Researcher: The target is D-3-phosphoglycerate dehydrogenase from Pseudomonadota.

Target sequence: MNFPEVSLPLHGGRRLMHIHENRPGVLTALNQIFADQGVNIAAQYLQTSARMGYVVIDIEADSDVAEKALLAMKAIPGTIRARLLY

Starting minibinder sequence: SAERLSARFRGREITVEFVSPTRIRVYVDGRLRARGRLARLPDGSHVAPMRLSGPANDVLAFLSPVFQRMGRARSVADVVRMIKRHVRRVAAAN

Predicted structure:
């Protein structure tokens, strides 16, 4: 599955990405990270196939909050890759 | 004339408006909180870009089970049917 470049600009926020196996509960766990921190998600791009999911998430948060979210994202079972993009 | 379906979820009224064959709007207690576009890519995967406003975590919690399954859909029309079935199922459970 090819992952297109996300072209949604976000000024003043943080952008994270997550690639995962398409297994039950992964997207719910991913979104719960931000709910648990009281962080608003401004945009979510999701691309899914039967085998894999690709998510780009724009949040209204500082770098400390984003780094904590990144660590939590990496811990989700089924994670292939997670990155803080800016 | 756009179809709207509603369900109670976590003490909120979630309404999904099917604006066009590929576009949805989602309201929480009557306030617009999300806009989404659905598409199928040439490789057969499905995409659901969502723009959110204000406190919209309930929208993502409500839709995540459907979005998780849309990777197995055969078309955008199938994804739309999956969303409608989900809303009706939650509504019937309440």
């Amino acid at each position: 599955m090819n992952f297109p470049e996300v072209s949604l600009p976000l000024h003043g926020g943080r952008r994270l990405m997550h690639i995962h196996e398409n297994r039950p509960g992964v997207l719910t766990a991913l979104n719960q990270i931000f709910a648990d921190q009281g962080v608003n998600i401004a945009a979510q791009y999701l691309q899914t196939s039967a085998r894999m999911g690709y998510v780009v998430i724009d949040i209204e948060a500082d770098s400390d909050v984003a780094e904590k979210a990144l660590l939590a994202m990496k811990a989700i079972p089924g994670t292939i890759r997670a990155r803080l993009l800016y | 004339s756009a179809e709207r379906l509603s369900a109670r979820f976590r003490g909120r009224e979630i309404t999904v408006e099917f604006v066009s064959p590929t576009r949805i709007r989602v309201y929480v207690d009557g306030r617009l909180r999300a806009r989404g576009r659905l598409a199928r890519l040439p490789d057969g995967s499905h995409v659901a870009p969502m723009r959110l406003s204000g406190p919209a975590n309930d929208v993502l919690a409500f839709l995540s089970p459907v979005f998780q399954r849309m990777g197995r859909a055969r078309s955008v029309a199938d994804v739309v049917r999956m969303i409608k079935r989900h809303v009706r199922r939650v509504a019937a459970a309440n």

Modeller: All structures and outcomes here are computer predictions, with no laboratory measurement behind them.

Researcher: The first step is L60M. Leu60, on the binder's first helix, rests against target Asn31, Ile41 and Gln44. Is the variant predicted to bind more tightly or more loosely than the parent sequence, our best design so far?

Modeller: More loosely. Met60 keeps only the contact with target Asn31. Its unbranched, flexible side chain probably fits the space between the target's helix and strands less well than leucine does.

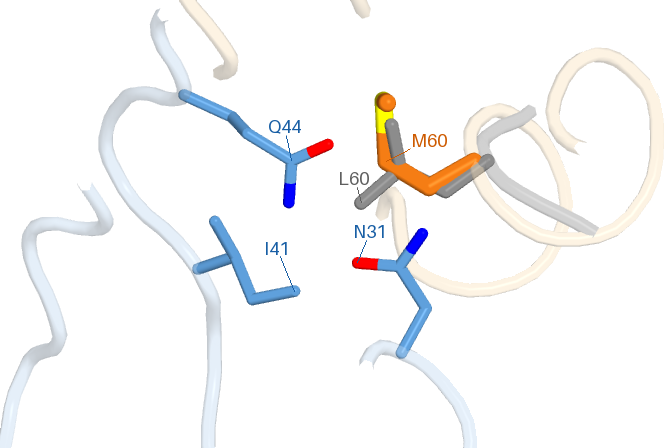
Close-up of L60M with target Asn31, Ile41 and Gln44, showing the old side chain in gray, the new one in orange and the target's residues in blue. Only one of the repeated predictions is pictured each time, with dashes for its possible hydrogen bonds; only those that persist from model to model count as bonds in the text.

Researcher: How does L60I, replacing the same leucine, rank against the parent sequence?

Modeller: Below it in the predictions. Ile60 reaches target Asn31 and Ile41 but misses Gln44, and binder Gln68 loses its hydrogen bonds to the backbone of target Arg23 and Leu27. Isoleucine is leucine's size but branches closer to the backbone, so shape seems to matter.

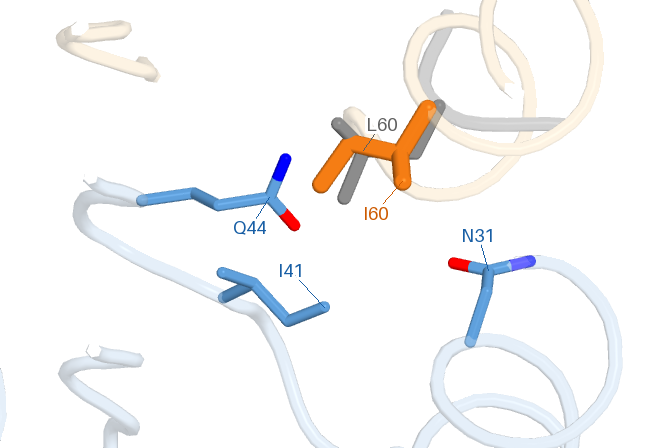
Close-up of L60I with target Asn31, Ile41 and Gln44.

Researcher: True or false: with L60S, a small polar residue at that site, predicted binding falls short of the parent sequence's.

Modeller: True. Ser60 hydrogen-bonds to target Gln44 and, through its backbone, to Asn31, but no longer reaches Ile41. Binder Gln68 loses the same two bonds. The new polar contacts apparently cannot replace leucine's hydrophobic bulk.

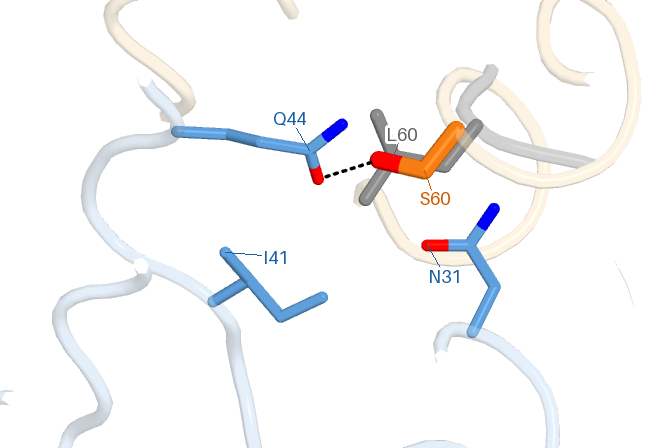
Close-up of L60S with target Asn31, Ile41 and Gln44.

Researcher: Ala48, on the binder's fifth strand, forms a backbone hydrogen bond with target Leu46. With A48Y, is predicted binding increased, decreased or unchanged?

Modeller: Essentially unchanged. The backbone bond persists, and the ring finds no target contact of its own. Binder Met50, Leu52 and Gln68 pick up contacts with target Gln44, Ala43 and Pro24 respectively, without evident benefit. The parent sequence stays.

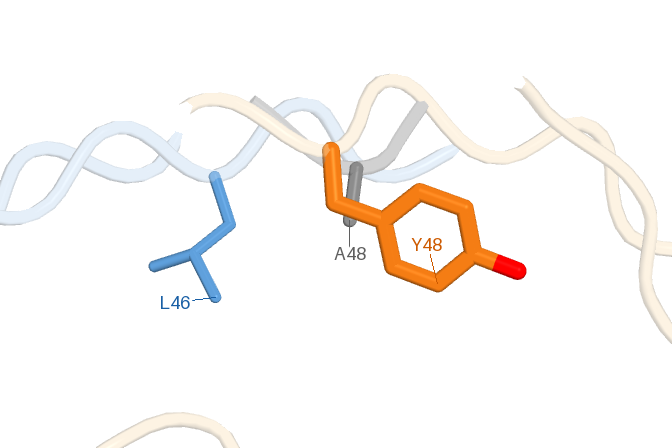
Close-up of A48Y with target Leu46.

Researcher: Leu41, on the binder's fourth strand, lies against target Gln47. Does L41R make a weaker binder?

Modeller: No, predicted binding is about the same. Arg41 only grazes target Gln47, which suggests that leucine's contact contributes little. The substitution is not kept.

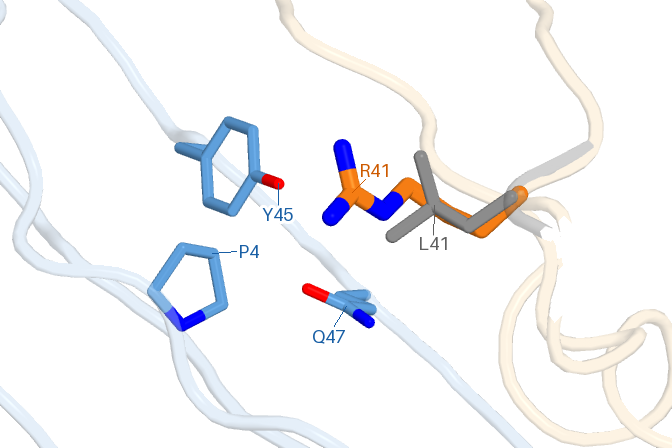
Close-up of L41R with target Pro4, Tyr45 and Gln47.

Researcher: Pro55, in a binder loop, just brushes target Asn40. Is P55V expected to tighten or loosen binding?

Modeller: Neither, so proline stays. Val55 is just as distant a neighbour of target Asn40. Binder Gln68 loses its bond to the backbone of target Leu27, so that loss alone need not be costly.

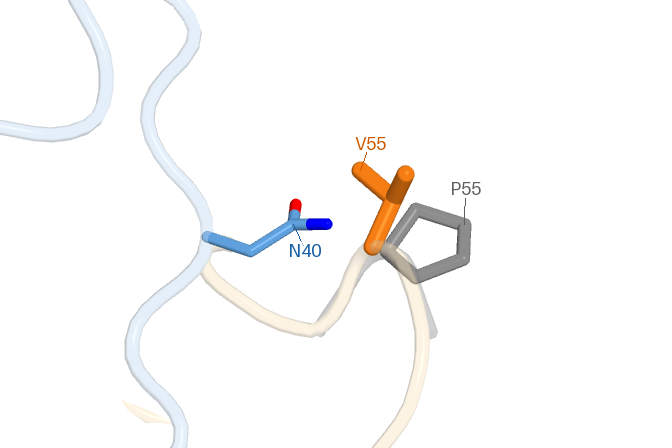
Close-up of P55V with target Asn40.

Researcher: Ser45, on the binder's fifth strand, hydrogen-bonds to target Gln47 and touches Ser49. Where does S45R rank against the parent sequence?

Modeller: It is predicted to rank lower. Arg45 lies against target Thr48 and Ser49, but the hydrogen bond is gone. Binder Leu41 also loses touch with target Gln47, and binder Val47 with target Tyr45. The long side chain may unsettle this end of the strand pairing.

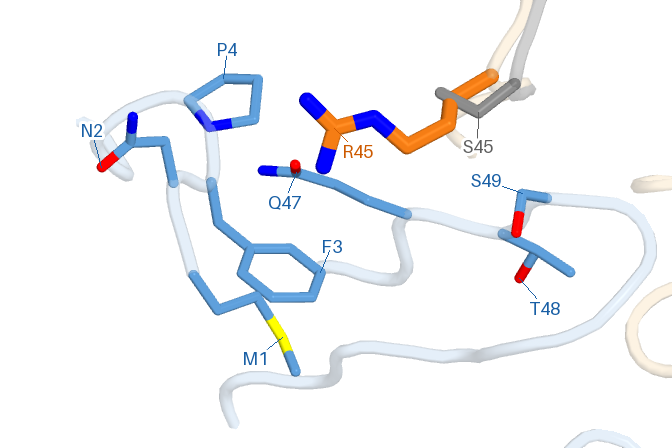
Close-up of S45R with target Met1, Asn2, Phe3, Pro4, Gln47, Thr48 and Ser49.

Researcher: Arg51, further along that binder strand, has only glancing contact with target Ala42. True or false: R51K lowers predicted binding.

Modeller: False; it binds about as well in the model. Lys51 keeps the positive charge and the same marginal contact, so the target probably sees little difference. Arginine stays.

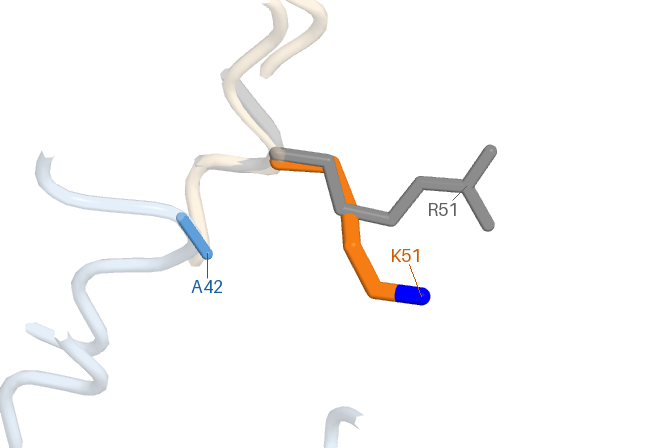
Close-up of R51K with target Ala42.

Researcher: Ser64, on the binder's first helix, touches target Leu27 and Thr28 and hydrogen-bonds to Asn31. How would you classify the effect of S64A on binding?

Modeller: As a predicted increase, and this variant becomes the parent sequence. Ala64 touches only target Leu27, and binder Gln68 now settles against that leucine too. Alanine favors helices and suits a hydrophobic neighbour, which may outweigh the lost hydrogen bond.

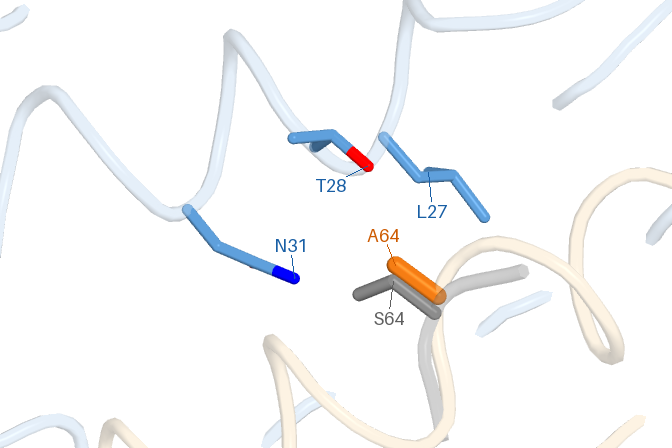
Close-up of S64A with target Leu27, Thr28 and Asn31.

Researcher: Phe67, one turn along the binder helix, sits against target Leu46. Does F67W weaken binding relative to the new parent sequence?

Modeller: Yes, it is predicted to be weaker. Trp67 still meets target Leu46, but binder Leu60 loses target Gln44, and binder Gln68 loses both its packing and its hydrogen bond with target Leu27. The larger ring may nudge the helix out of position.

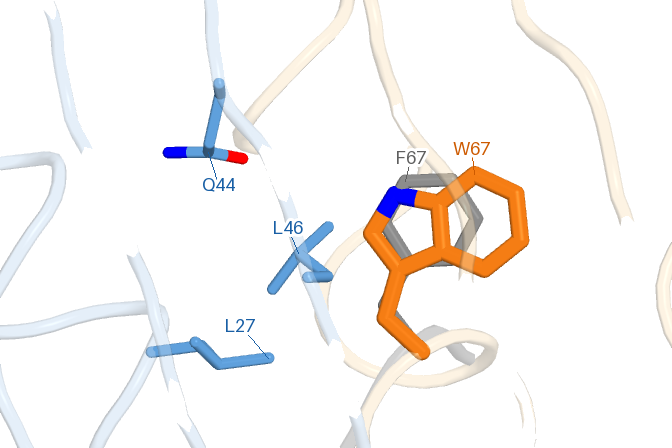
Close-up of F67W with target Leu27, Gln44 and Leu46.

Researcher: In this parent sequence, binder Leu60 still contacts target Asn31, Ile41 and Gln44. Does L60R bind more tightly or more loosely?

Modeller: Far more loosely, by prediction. Arg60 hydrogen-bonds to target Asn31 and Gln44 and still touches Ile41. However, binder Leu52 loses its packing on target Ala42, and binder Gln68 its bond to target Leu27. A long, charged side chain is probably hard to accommodate in this partly hydrophobic site.

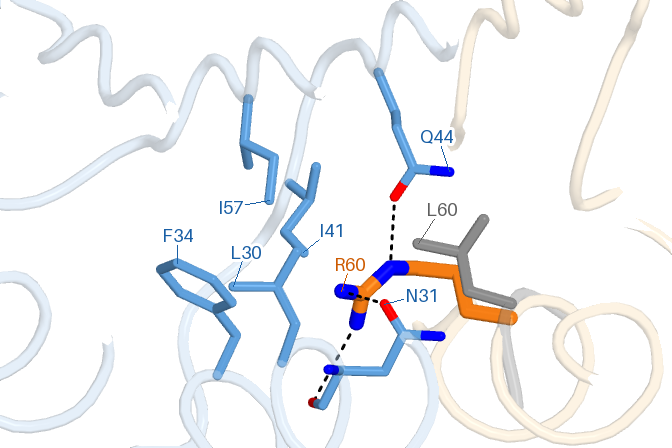
Close-up of L60R with target Leu30, Asn31, Phe34, Ile41, Gln44 and Ile57.

Researcher: L60I replaces that leucine again, now with Ala64 in the binder. How does it rank?

Modeller: Far below the parent sequence in predicted binding, a larger drop than before. Ile60 now touches only target Asn31, and binder Arg72 loses a hydrogen bond to the backbone of target Ala50. Leucine's particular shape again appears to fit best.

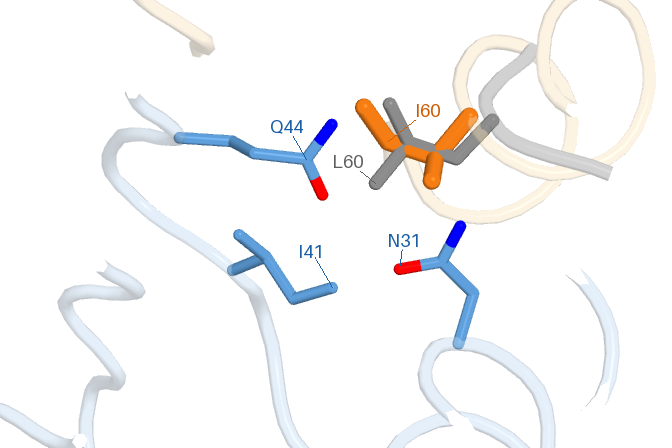
Close-up of L60I with target Asn31, Ile41 and Gln44.

Researcher: A48Y also returns, at the binder alanine whose backbone pairs with target Leu46. True or false: this variant is expected to bind less well than the current parent sequence.

Modeller: True. The backbone bond holds and the same three extra contacts appear, but binder Leu60 loses target Gln44, while binder Ala64 loses its contact and Gln68 its hydrogen bond with target Leu27. Tyrosine was tolerated alongside Ser64, so its bulk may interfere with how the Ala64 helix sits.

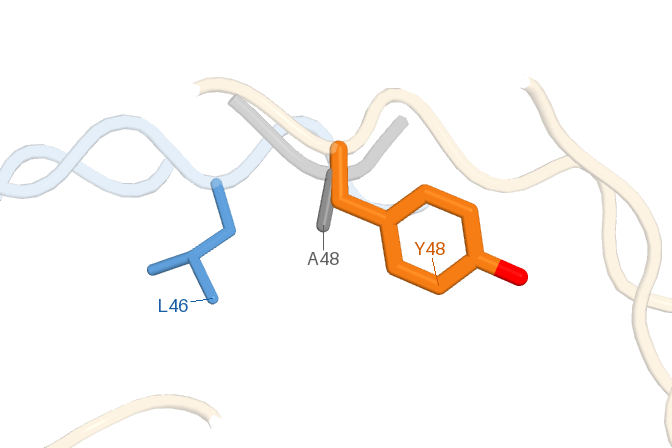
Close-up of A48Y with target Leu46.

Researcher: Pro49, in the binder's fifth strand, leans on target Tyr45. Does P49L leave predicted binding increased, decreased or unchanged?

Modeller: Increased, so P49L joins S64A in the parent sequence. Leu49 keeps target Tyr45 and also reaches Glu5, and binder Gln68 gains a hydrogen bond to target His20. Leucine offers more hydrophobic surface, and removing proline may let the strand adopt a more regular shape.

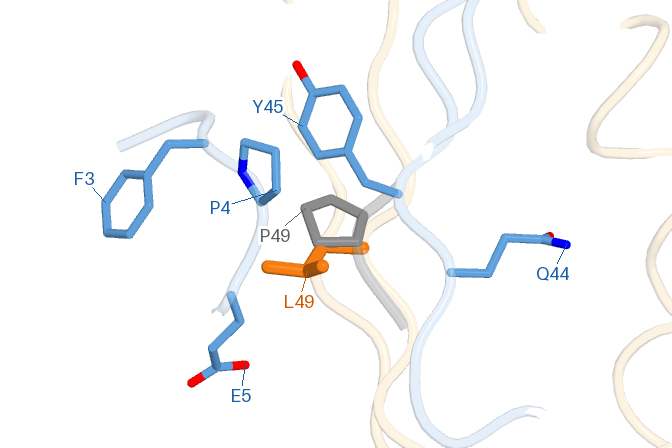
Close-up of P49L with target Phe3, Pro4, Glu5, Gln44 and Tyr45.

Researcher: Binder Arg51 now lies against target Glu5. Does R51I make a weaker binder?

Modeller: No, computed binding is about level. Ile51 gives up target Glu5 and only skims Ala42 and Ala43. Pairing those opposite charges seems to matter little, and the substitution is not adopted.

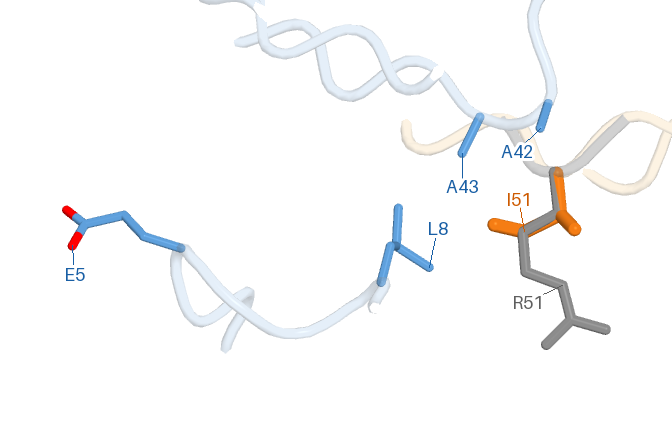
Close-up of R51I with target Glu5, Leu8, Ala42 and Ala43.

Researcher: Binder Leu49 touches target Glu5 and Tyr45. Is L49F predicted to bind more tightly or more loosely?

Modeller: Neither; it does about as well, and leucine stays. Phe49 trades target Glu5 for Ala43 and Gln44 while keeping Tyr45, and binder Gln68 loses its bond to target His20. That suggests the gain over proline depends on neither Glu5 nor His20, and that either hydrophobic side chain serves.

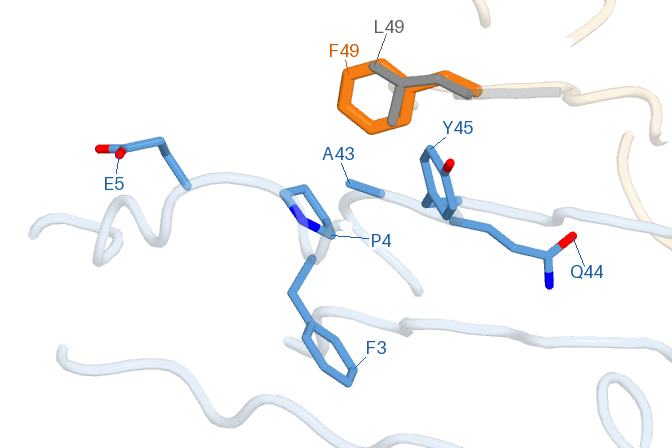
Close-up of L49F with target Phe3, Pro4, Glu5, Ala43, Gln44 and Tyr45.

Researcher: Which design is best overall?

Modeller: The one carrying S64A and P49L. It is predicted to bind far better than the start, and its interface is modelled with confidence.

Final sequence: SAERLSARFRGREITVEFVSPTRIRVYVDGRLRARGRLARLPDGSHVALMRLSGPANDVLAFLAPVFQRMGRARSVADVVRMIKRHVRRVAAAN

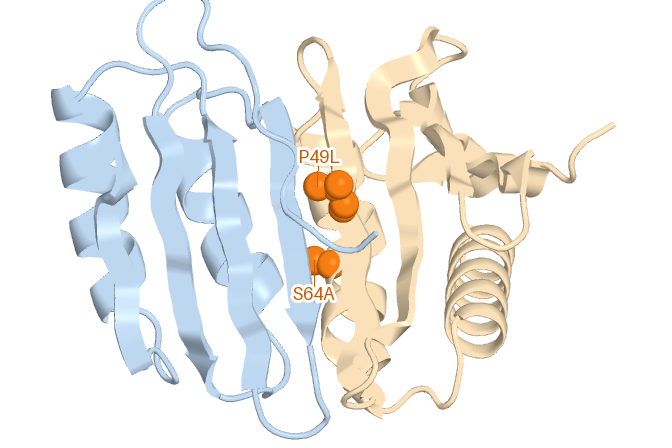
The whole final complex, with the target in pale blue, the binder in pale orange and the side chains that differ from the start as orange spheres.

Researcher: What does this target want from a binder?

Modeller: The predictions favor a strand paired with the target's own, supported by a closely fitting helix. Binder His46, Ala48, Met50 and Leu52 make backbone hydrogen bonds to target Thr48, Leu46, Gln44 and Ala42 respectively. Along that binder strand, the favored choices are a small polar serine at 45, alanine at 48, and leucine or phenylalanine at 49, against target Tyr45.

On the binder helix, the predictions favor leucine at 60, against target Ile41 and Gln44, alanine at 64, against target Leu27, and phenylalanine at 67, against target Leu46. Binder Gln68 hydrogen-bonds to the target between His20 and Leu27, though it was never substituted, so its importance is untested. Binder positions 41, 51 and 55 tolerate the changes tried.

The predictions argue against proline at binder position 49, methionine, isoleucine, serine or arginine at 60, and extra bulk at 45, at 67 or, with Ala64 present, at 48. On this surface, a well-fitting side chain appears to be worth more than an added hydrogen bond.